The site on this HIT domain-containing protein from Methanobacteriales poses a mixed chemical problem. A glycine-rich loop offers backbone polar groups interspersed with aromatic rings, the neighbouring strands add hydrophobic side chains, and charged residues lie on the strands, the loops and a helix. A binder has to cover the greasy parts while leaving the polar ones with partners or with water.

The target sequence is: MGGLGVKFDGYGFGKYLYERKRWVVFLAPNQSNLGTCVVVLKRREEFLGNLKKDEWDEMLLIISELENAVREAFGAAMFNWGVLLNSFYRENTSPPQLHWHFIPRYRNEVVVNGEVFDDPFFGYMRPRPPRNISEETLQEIRNKMLAWIKR

The starting nanobody is: EVQLVESGGGLVEAGGSLRLSCVASGLIYLIRSLAWFRQVPGQEREFVSHIDVKKGTTYYADSVKGRFTISRDNAKNAMYLQMNELKPDDTAVYYCAAAYSAPSNISKPSNYDFWGQGTQVTVSS

In silico complex, binder last:
Amino acid sequence: MGGLGVKFDGYGFGKYLYERKRWVVFLAPNQSNLGTCVVVLKRREEFLGNLKKDEWDEMLLIISELENAVREAFGAAMFNWGVLLNSFYRENTSPPQLHWHFIPRYRNEVVVNGEVFDDPFFGYMRPRPPRNISEETLQEIRNKMLAWIKR
Amino acid sequence: EVQLVESGGGLVEAGGSLRLSCVASGLIYLIRSLAWFRQVPGQEREFVSHIDVKKGTTYYADSVKGRFTISRDNAKNAMYLQMNELKPDDTAVYYCAAAYSAPSNISKPSNYDFWGQGTQVTVSS
Repeated sequence: MGGLGVKFDGYGFGKYLYERKRWVVFLAPNQSNLGTCVVVLKRREEFLGNLKKDEWDEMLLIISELENAVREAFGAAMFNWGVLLNSFYRENTSPPQLHWHFIPRYRNEVVVNGEVFDDPFFGYMRPRPPRNISEETLQEIRNKMLAWIKR
Repeated sequence: EVQLVESGGGLVEAGGSLRLSCVASGLIYLIRSLAWFRQVPGQEREFVSHIDVKKGTTYYADSVKGRFTISRDNAKNAMYLQMNELKPDDTAVYYCAAAYSAPSNISKPSNYDFWGQGTQVTVSS
């Protein structure tokens, strides 16, 4: 029995940013790439190919909103998007839940709340160590992005 | 959206017990943190207790430690606060709160995304 909202499952995708009818958007805990978000489907679903038409339509809106927000707030140069479910299958601790990763990329350094964010491997998909930032900096990232997202 | 509904408040004599319930509905699979806060009129909301949904770890304010127990029942989508050895100082409106994240400061009300409407607990001397 796996209906939406049936159980407390304890999924932790990050800091709440905003939501729409079908999706919730979080700031990822790892901010090595400034403004990285996780976009989580509200309906319990594992597979990308099972998305419904209205879920796809709303995802298009969210893509536009997030790309605009990081471009305007931080000067992002381009964006990486992906559905990467690896940890659910490696760890087997929670049922897989469909979500998109949104990873802004930068040609130049950006300073937020006195912390410097760079992208030294711009143009490449190289792993980076997780970056823990202060709660205050995370809140400032959130505030700057929300200024460009209509509620 | 997540909706939280508290129940179980009431009038009780000092030394007595009450059990508060918080039933959740909506998008609850994304909830990582559940908490109880309380408020006396004219004062800020005060942290009472917290449970990490995934880890099961519980935390209590010093003023209630040893007397109050937070728990949950996943089958019923509910959180409980068992309040024993009640004192007049425990009189307050009790609020259920939930968050999508595991906040670094569990006692700060601004770190919680959803709130119930509250249930009154009154402890007579």

Numbering runs sequentially along each chain and follows no antibody scheme. All structures and outcomes here are computed predictions, and none has been tested at the bench.

At the start, the nanobody's CDR1 lies along the glycine-rich loop and reaches the strands, while CDR3 meets the target's Tyr16, Phe26 and Glu135. Each mutant is made from, and compared with, the best design so far, which we call the parent.

## R32Q

Changing Arg32 in CDR1 to glutamine is predicted to be helpful. The arginine rests against the target's Gly10, whereas the glutamine lies against Tyr11 and Gly12. The binder's Tyr29 gains backbone hydrogen bonds to Gly10 and Tyr11, and its Tyr100 bonds to Glu19, although its Lys54 and Asn74 give up loop contacts. A shorter, neutral side chain may let the backbones pair more closely. This mutant becomes the parent.

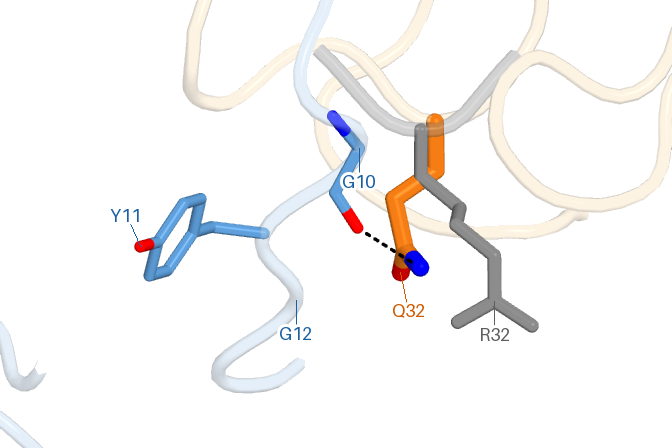
R32Q beside Gly10, Tyr11 and Gly12, with the old side chain gray, the new one orange and the target's residues blue. Each close-up shows one of several predicted models, with close polar atoms joined by dashes; the text follows the consensus of the predictions, so the two can differ.

## I28E

The CDR1 mutant I28E ranks far lower. Ile28 lies against the target's Val6, Lys7 and Phe8, and with glutamate there the nanobody can no longer be placed reliably. The likely cost is stripping water from a carboxylate in largely nonpolar surroundings, which the nearby lysine apparently cannot repay.

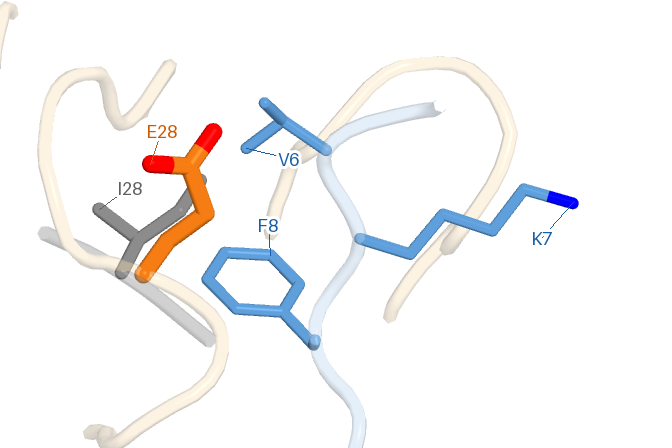
I28E with the target's Val6, Lys7 and Phe8.

## I28A

With I28A at the same position, the modelled interaction gets weaker. Alanine still touches the target's Val6, Lys7 and Phe8, and the framework residues Asn74 and Asn77 pick up loop contacts, while the binder's Tyr100 loses its hydrogen bond to Glu19. A methyl group presumably buries less surface than isoleucine does, even among the same neighbours.

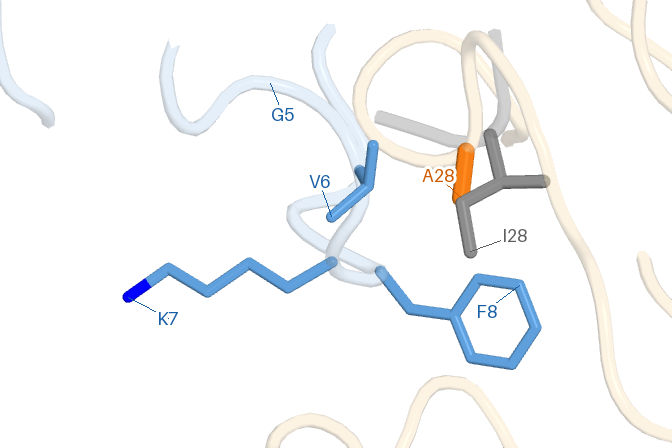
I28A along the target loop from Gly5 to Phe8.

## Y29D, L30A, I31M and N111F

Combining Y29D, L30A and I31M in CDR1 with N111F in CDR3 is predicted to be very harmful, and no dependable binding mode emerges. In the parent, Tyr29 sits among the target's Asp9, Tyr11, Arg44 and Gln97, and Leu30 covers Tyr11, Phe13, Val24 and Phe26. The binder's Ile31 meets Phe8, and its Asn111 is peripheral. Shrinking residues 29 and 30 probably removes much of the buried surface, but the blame cannot be divided among these changes.

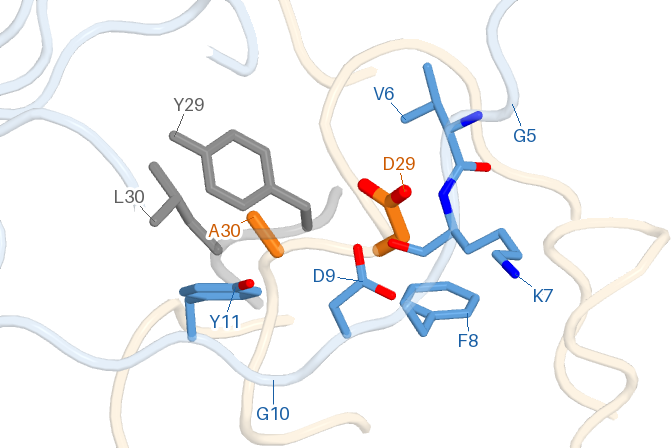
Y29D and L30A, laid onto the parent's pose, beside the target loop from Gly5 to Tyr11.

## Y29W

The CDR1 mutant Y29W is predicted to bind more tightly. Tryptophan keeps the tyrosine's packing partners and adds the target's Lys42. The hydrogen bond to the target's Leu41 backbone goes, as do a few neighbouring contacts, but backbone pairing with the loop now includes Lys7 alongside Gly10 and Tyr11. The broader ring may fill this space better and steady that pairing. Trp29 is carried forward.

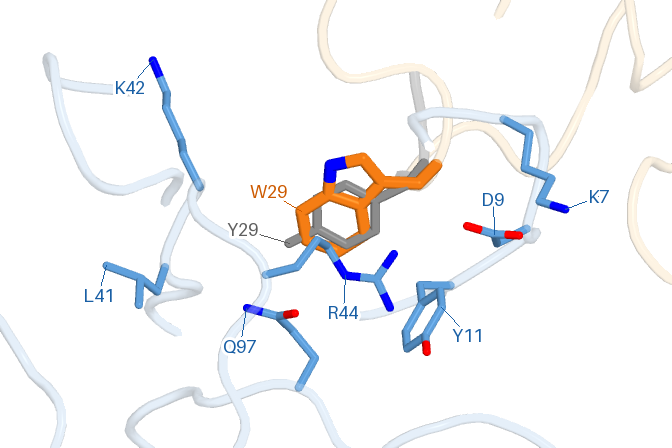
Y29W among the target's Lys7, Asp9, Tyr11, Leu41, Lys42, Arg44 and Gln97.

## D113Y

In CDR3, D113Y ranks lower than the parent. Both aspartate and tyrosine lie against the target's Tyr16, and the only other difference is added contact between the binder's Ser104 and the target's Glu135. The contacts do not explain the drop, and Asp113 stays.

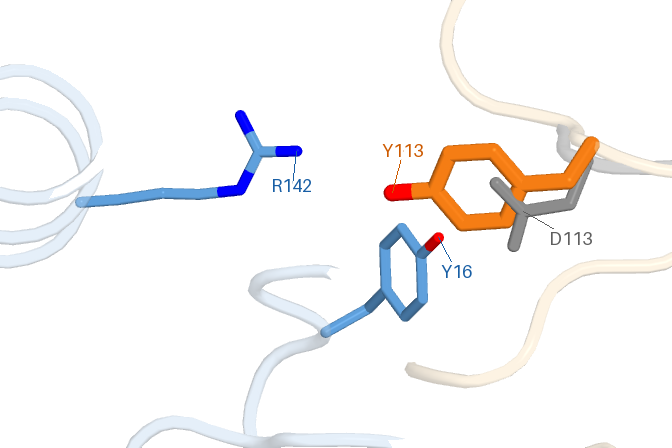
D113Y near the target's Tyr16 and Arg142, with the parent laid onto the new pose.

## Y100W

The modelled interaction gets much weaker with Y100W in CDR3. Tyr100 sits against the target's Tyr16 and Phe26 on the strands, whereas the tryptophan mutant finds no convincing position on the target. The rigid indole may simply be too large for the space beside these rings.

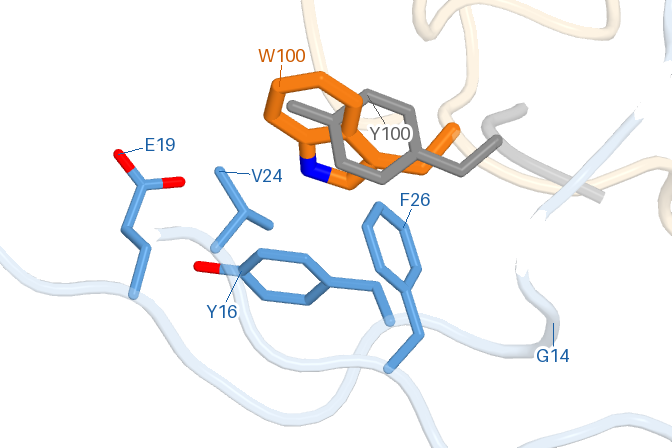
Y100W with the target's Gly14, Tyr16, Glu19, Val24 and Phe26.

## Y100M

With Y100M, the modelled interaction gets stronger. Methionine keeps the contacts with the target's Tyr16 and Phe26. Elsewhere on the binder, Leu30 regains the target's Val24, Ser104 adds a backbone hydrogen bond to Glu135, and Asp113 forms a salt bridge with Lys15. Taken with the tryptophan result, this suggests that a slim, flexible side chain lets the surrounding residues settle in. Met100 joins the parent.

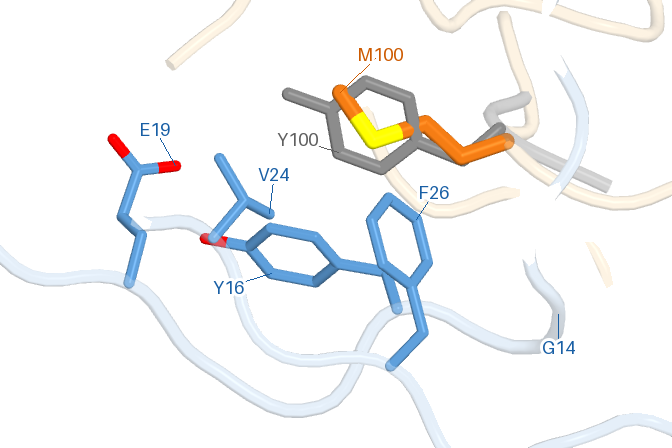
Y100M facing the target's Tyr16 and Phe26, with Gly14, Glu19 and Val24 nearby.

## L27F

The CDR1 mutant L27F is predicted to bind much more weakly. Leucine leans on the target's Lys42, and phenylalanine reaches Glu19 and Val24 as well, but the salt bridge from the binder's Asp113 to Lys15 disappears. Perhaps the ring crowds the strands and shifts the fit, so that touching more residues brings no benefit.

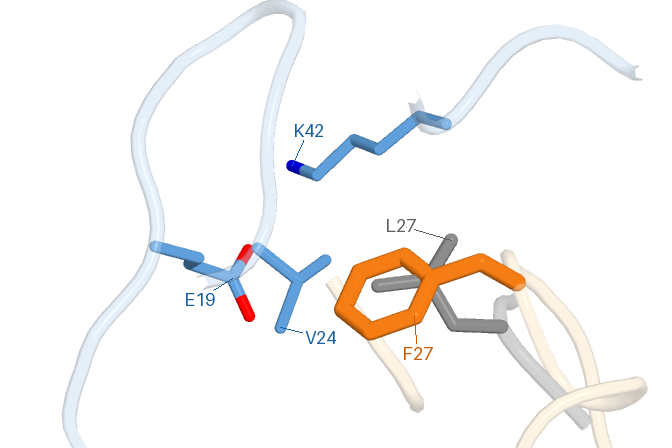
L27F beside the target's Glu19, Val24 and Lys42.

## F114L

Making F114L in CDR3 is predicted to be very harmful. Phe114 rests against the target's Tyr16, while leucine keeps no consistent hold on the target. The binder's Ser104 and Asn111 also lose their hydrogen bonds to Glu135, and new contacts by its Trp29 and Asn74 do not compensate. The phenyl ring may both cover Tyr16 and brace CDR3 toward the helix.

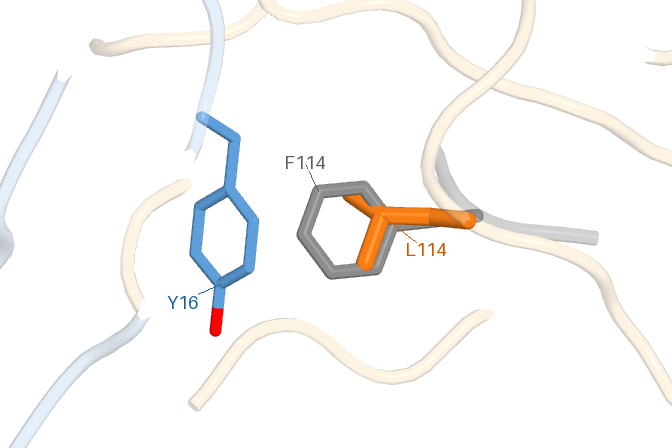
F114L next to the target's Tyr16.

## L30M

The CDR1 change L30M is predicted to be harmless, with no clear gain. Methionine keeps the target's Val24 and Phe26 and trades Phe13 for Val40. This hydrophobic patch seems to accept either of these similarly sized side chains. The parent keeps leucine.

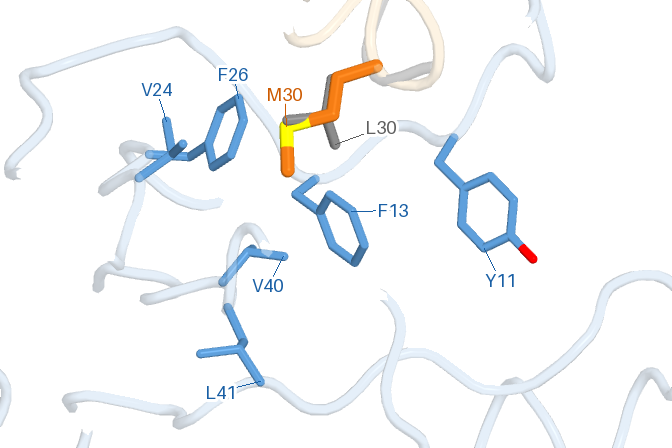
L30M among the target's Tyr11, Phe13, Val24, Phe26, Val40 and Leu41.

## I28R

Back at position 28, I28R is predicted to bind more weakly. Arginine hydrogen bonds to the backbone of the target's Gly5 and Val6 and still touches Val6 and Phe8, but it loses Lys7. Its aliphatic stem may partly stand in for isoleucine, which would explain why it fares less badly than glutamate. Still, the new polar bonds do not appear to make up for the compact hydrophobic fit.

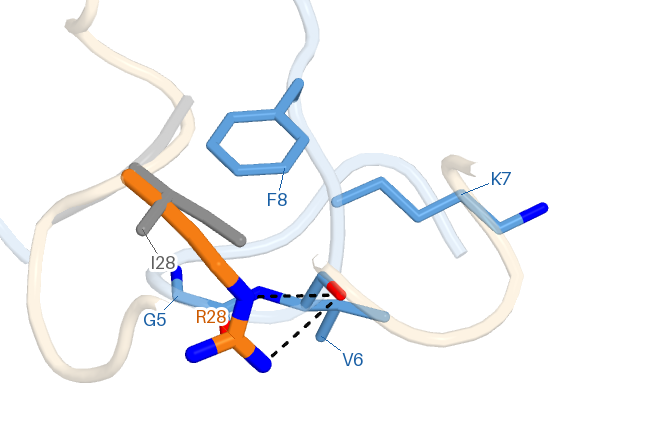
I28R with the target's Gly5, Val6, Lys7 and Phe8.

## S110T

The CDR3 mutant S110T ranks about level with the parent. Serine only grazes the target's Lys15, and threonine brushes Lys15 and Gln139. An extra methyl group at the rim probably has little to act on, and the change is not kept.

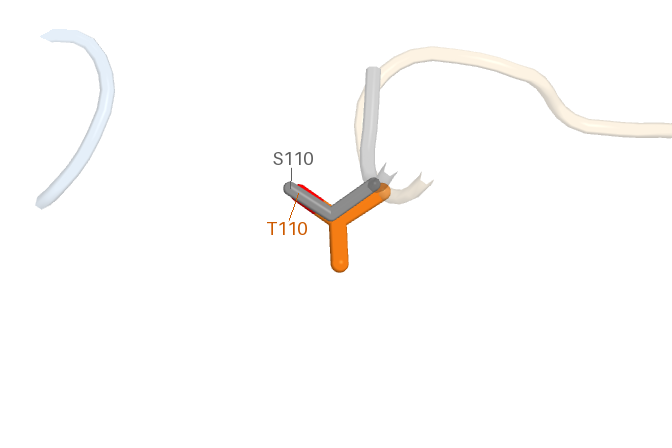
S110T, with no target residue close enough to be drawn.

## I31W

With I31W in CDR1, the design ranks far lower. In this parent, Ile31 only skims the target's Phe8 and Gly10. Tryptophan sits squarely against Phe8, and the binder's Val53 and Asn74 gain loop contacts. However, hydrogen bonds vanish from the binder's Glu1 to Glu19, and from its Ser104 backbone and Asn111 to Glu135. Bulk here may tilt the nanobody toward the loop at the expense of more distant contacts.

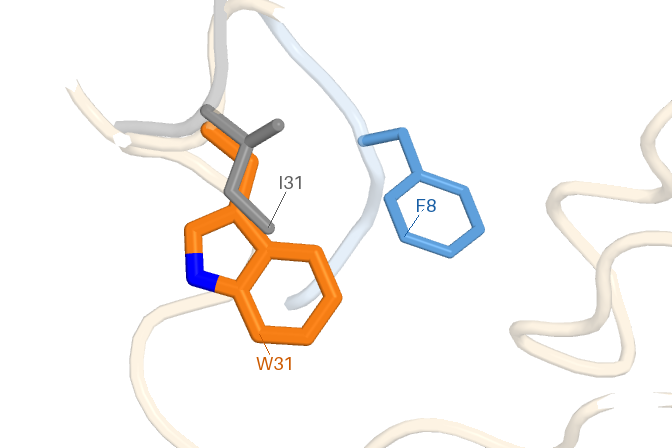
I31W beside the target's Phe8.

## S104T

The CDR3 change S104T leaves the modelled interaction essentially unchanged. Like serine, threonine bonds to the target's Glu135 through both backbone and side chain, as one would expect when the hydroxyl is preserved. The binder's Leu30 loses contact with Val24 at no evident cost. The parent remains as it was.

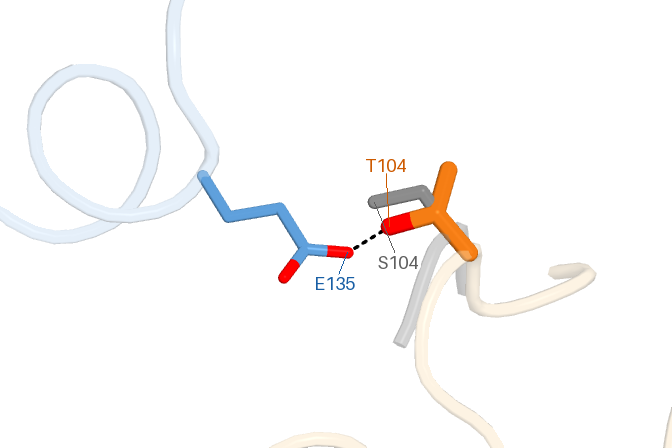
S104T with the target's Glu135.

## I28P, I31Y, S101N and F114Y

A mutant carrying I28P and I31Y in CDR1 with S101N and F114Y in CDR3 is predicted to bind far more weakly, and its placement becomes uncertain. In the parent, Ile28 covers the target's Val6 to Phe8 and Phe114 meets Tyr16, while Ile31 and Ser101 make only glancing contact. Proline could distort CDR1, and tyrosine at 31 could crowd it as tryptophan seems to, but no single change is isolated here.

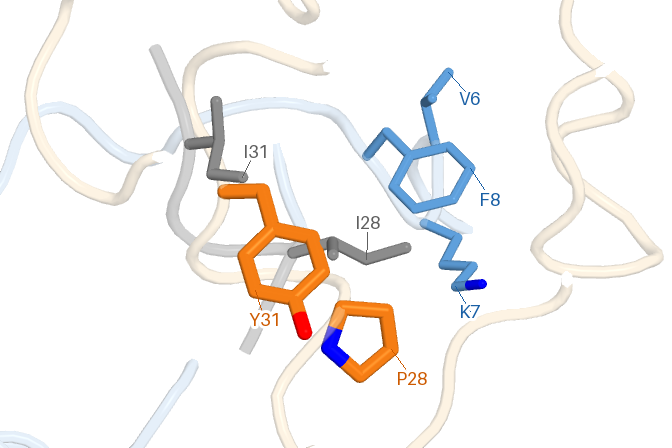
I28P and I31Y beside the target's Val6, Lys7 and Phe8.

## L30F, L34N, V53L and S104P

Together, L30F and L34N in CDR1, V53L in CDR2 and S104P in CDR3 rank far lower. The binder's Phe30 spreads onto the target's Tyr11 and Val40, and its Leu53 still meets Phe8. Its Asn34 and Ala24, though, lose Phe8, and its Ile28 loses Val6 and Lys7. Pro104 has neither a hydroxyl nor an amide hydrogen, so it touches the target's Glu135 without hydrogen bonding. The losses at either the loop or the helix could be responsible.

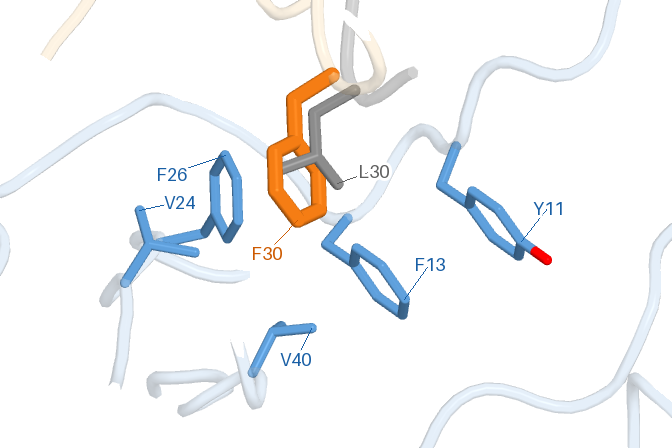
L30F among the target's Tyr11, Phe13, Val24, Phe26 and Val40.

## I31V, D52S, P103L and S104T

Combining I31V in CDR1, D52S in CDR2, and P103L and S104T in CDR3 is predicted to be helpful. The binder's Val31 settles against the target's Phe8, and its Asn111 gains a backbone hydrogen bond to Lys15. Like their predecessors, Ser52 makes no lasting target contact, Leu103 only brushes Glu135, and Thr104 hydrogen bonds to it. Since S104T alone is neutral, the gain probably involves the other changes, though none can be singled out. All four are kept.

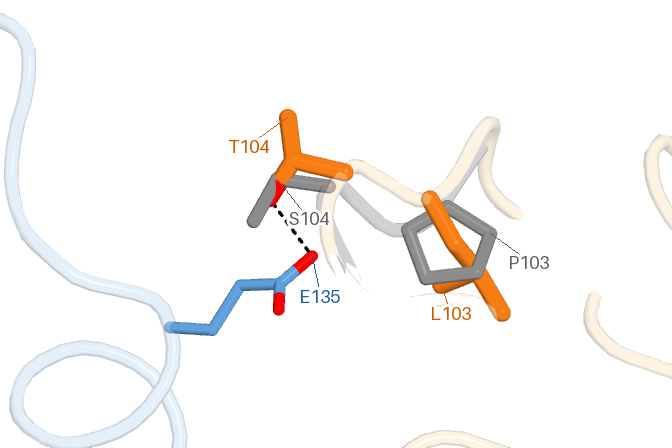
S104T and P103L near the target's Glu135.

## The resulting design

That last mutant is the best of the run. It carries Y29W, I31V, R32Q, D52S, Y100M, P103L and S104T, ranks far higher than the starting nanobody, and has a confidently predicted interface.

Its sequence is: EVQLVESGGGLVEAGGSLRLSCVASGLIWLVQSLAWFRQVPGQEREFVSHISVKKGTTYYADSVKGRFTISRDNAKNAMYLQMNELKPDDTAVYYCAAAMSALTNISKPSNYDFWGQGTQVTVSS

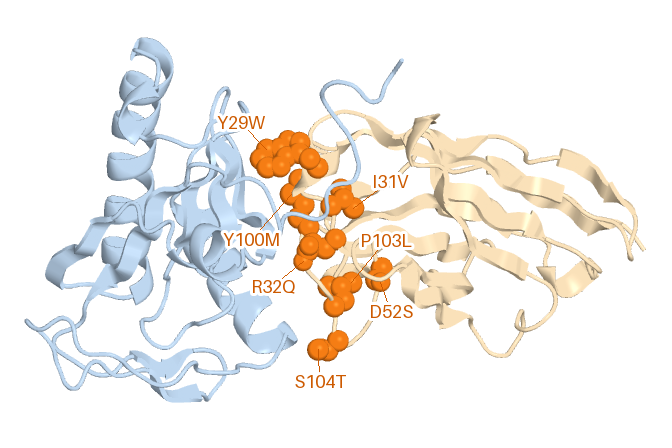
The whole final complex, with the target pale blue, the binder pale orange and the side chains that differ from the start shown as orange spheres.

## What this target wants

The predictions favor a CDR1 that pairs its backbone with the target's glycine-rich loop and surrounds that pairing with well-sized hydrophobic side chains. That means isoleucine at 28 against the target's Val6 to Phe8, tryptophan at 29 reaching toward Lys42, Arg44 and Gln97, and leucine or methionine at 30 over Val24 and Phe26. Glutamine is preferred to arginine at 32. The binder's Ala24, Val31, Leu34 and Val53 complete an aliphatic lining for the target's Phe8.

In CDR3, they favor flexible methionine at 100 against the target's Tyr16 and Phe26, with phenylalanine at 114 also on Tyr16. The polar edge is suited by aspartate at 113, facing the target's Lys15, and by serine or threonine at 104, hydrogen bonding to Glu135.

They argue against a charged or very small residue at 28, phenylalanine at 27, tryptophan at 31 or 100, tyrosine at 113 and leucine at 114. Added bulk is predicted to help at 29, but at 27 and 31 it buys local contact while polar bonds disappear elsewhere, so each change is best judged across the whole interface.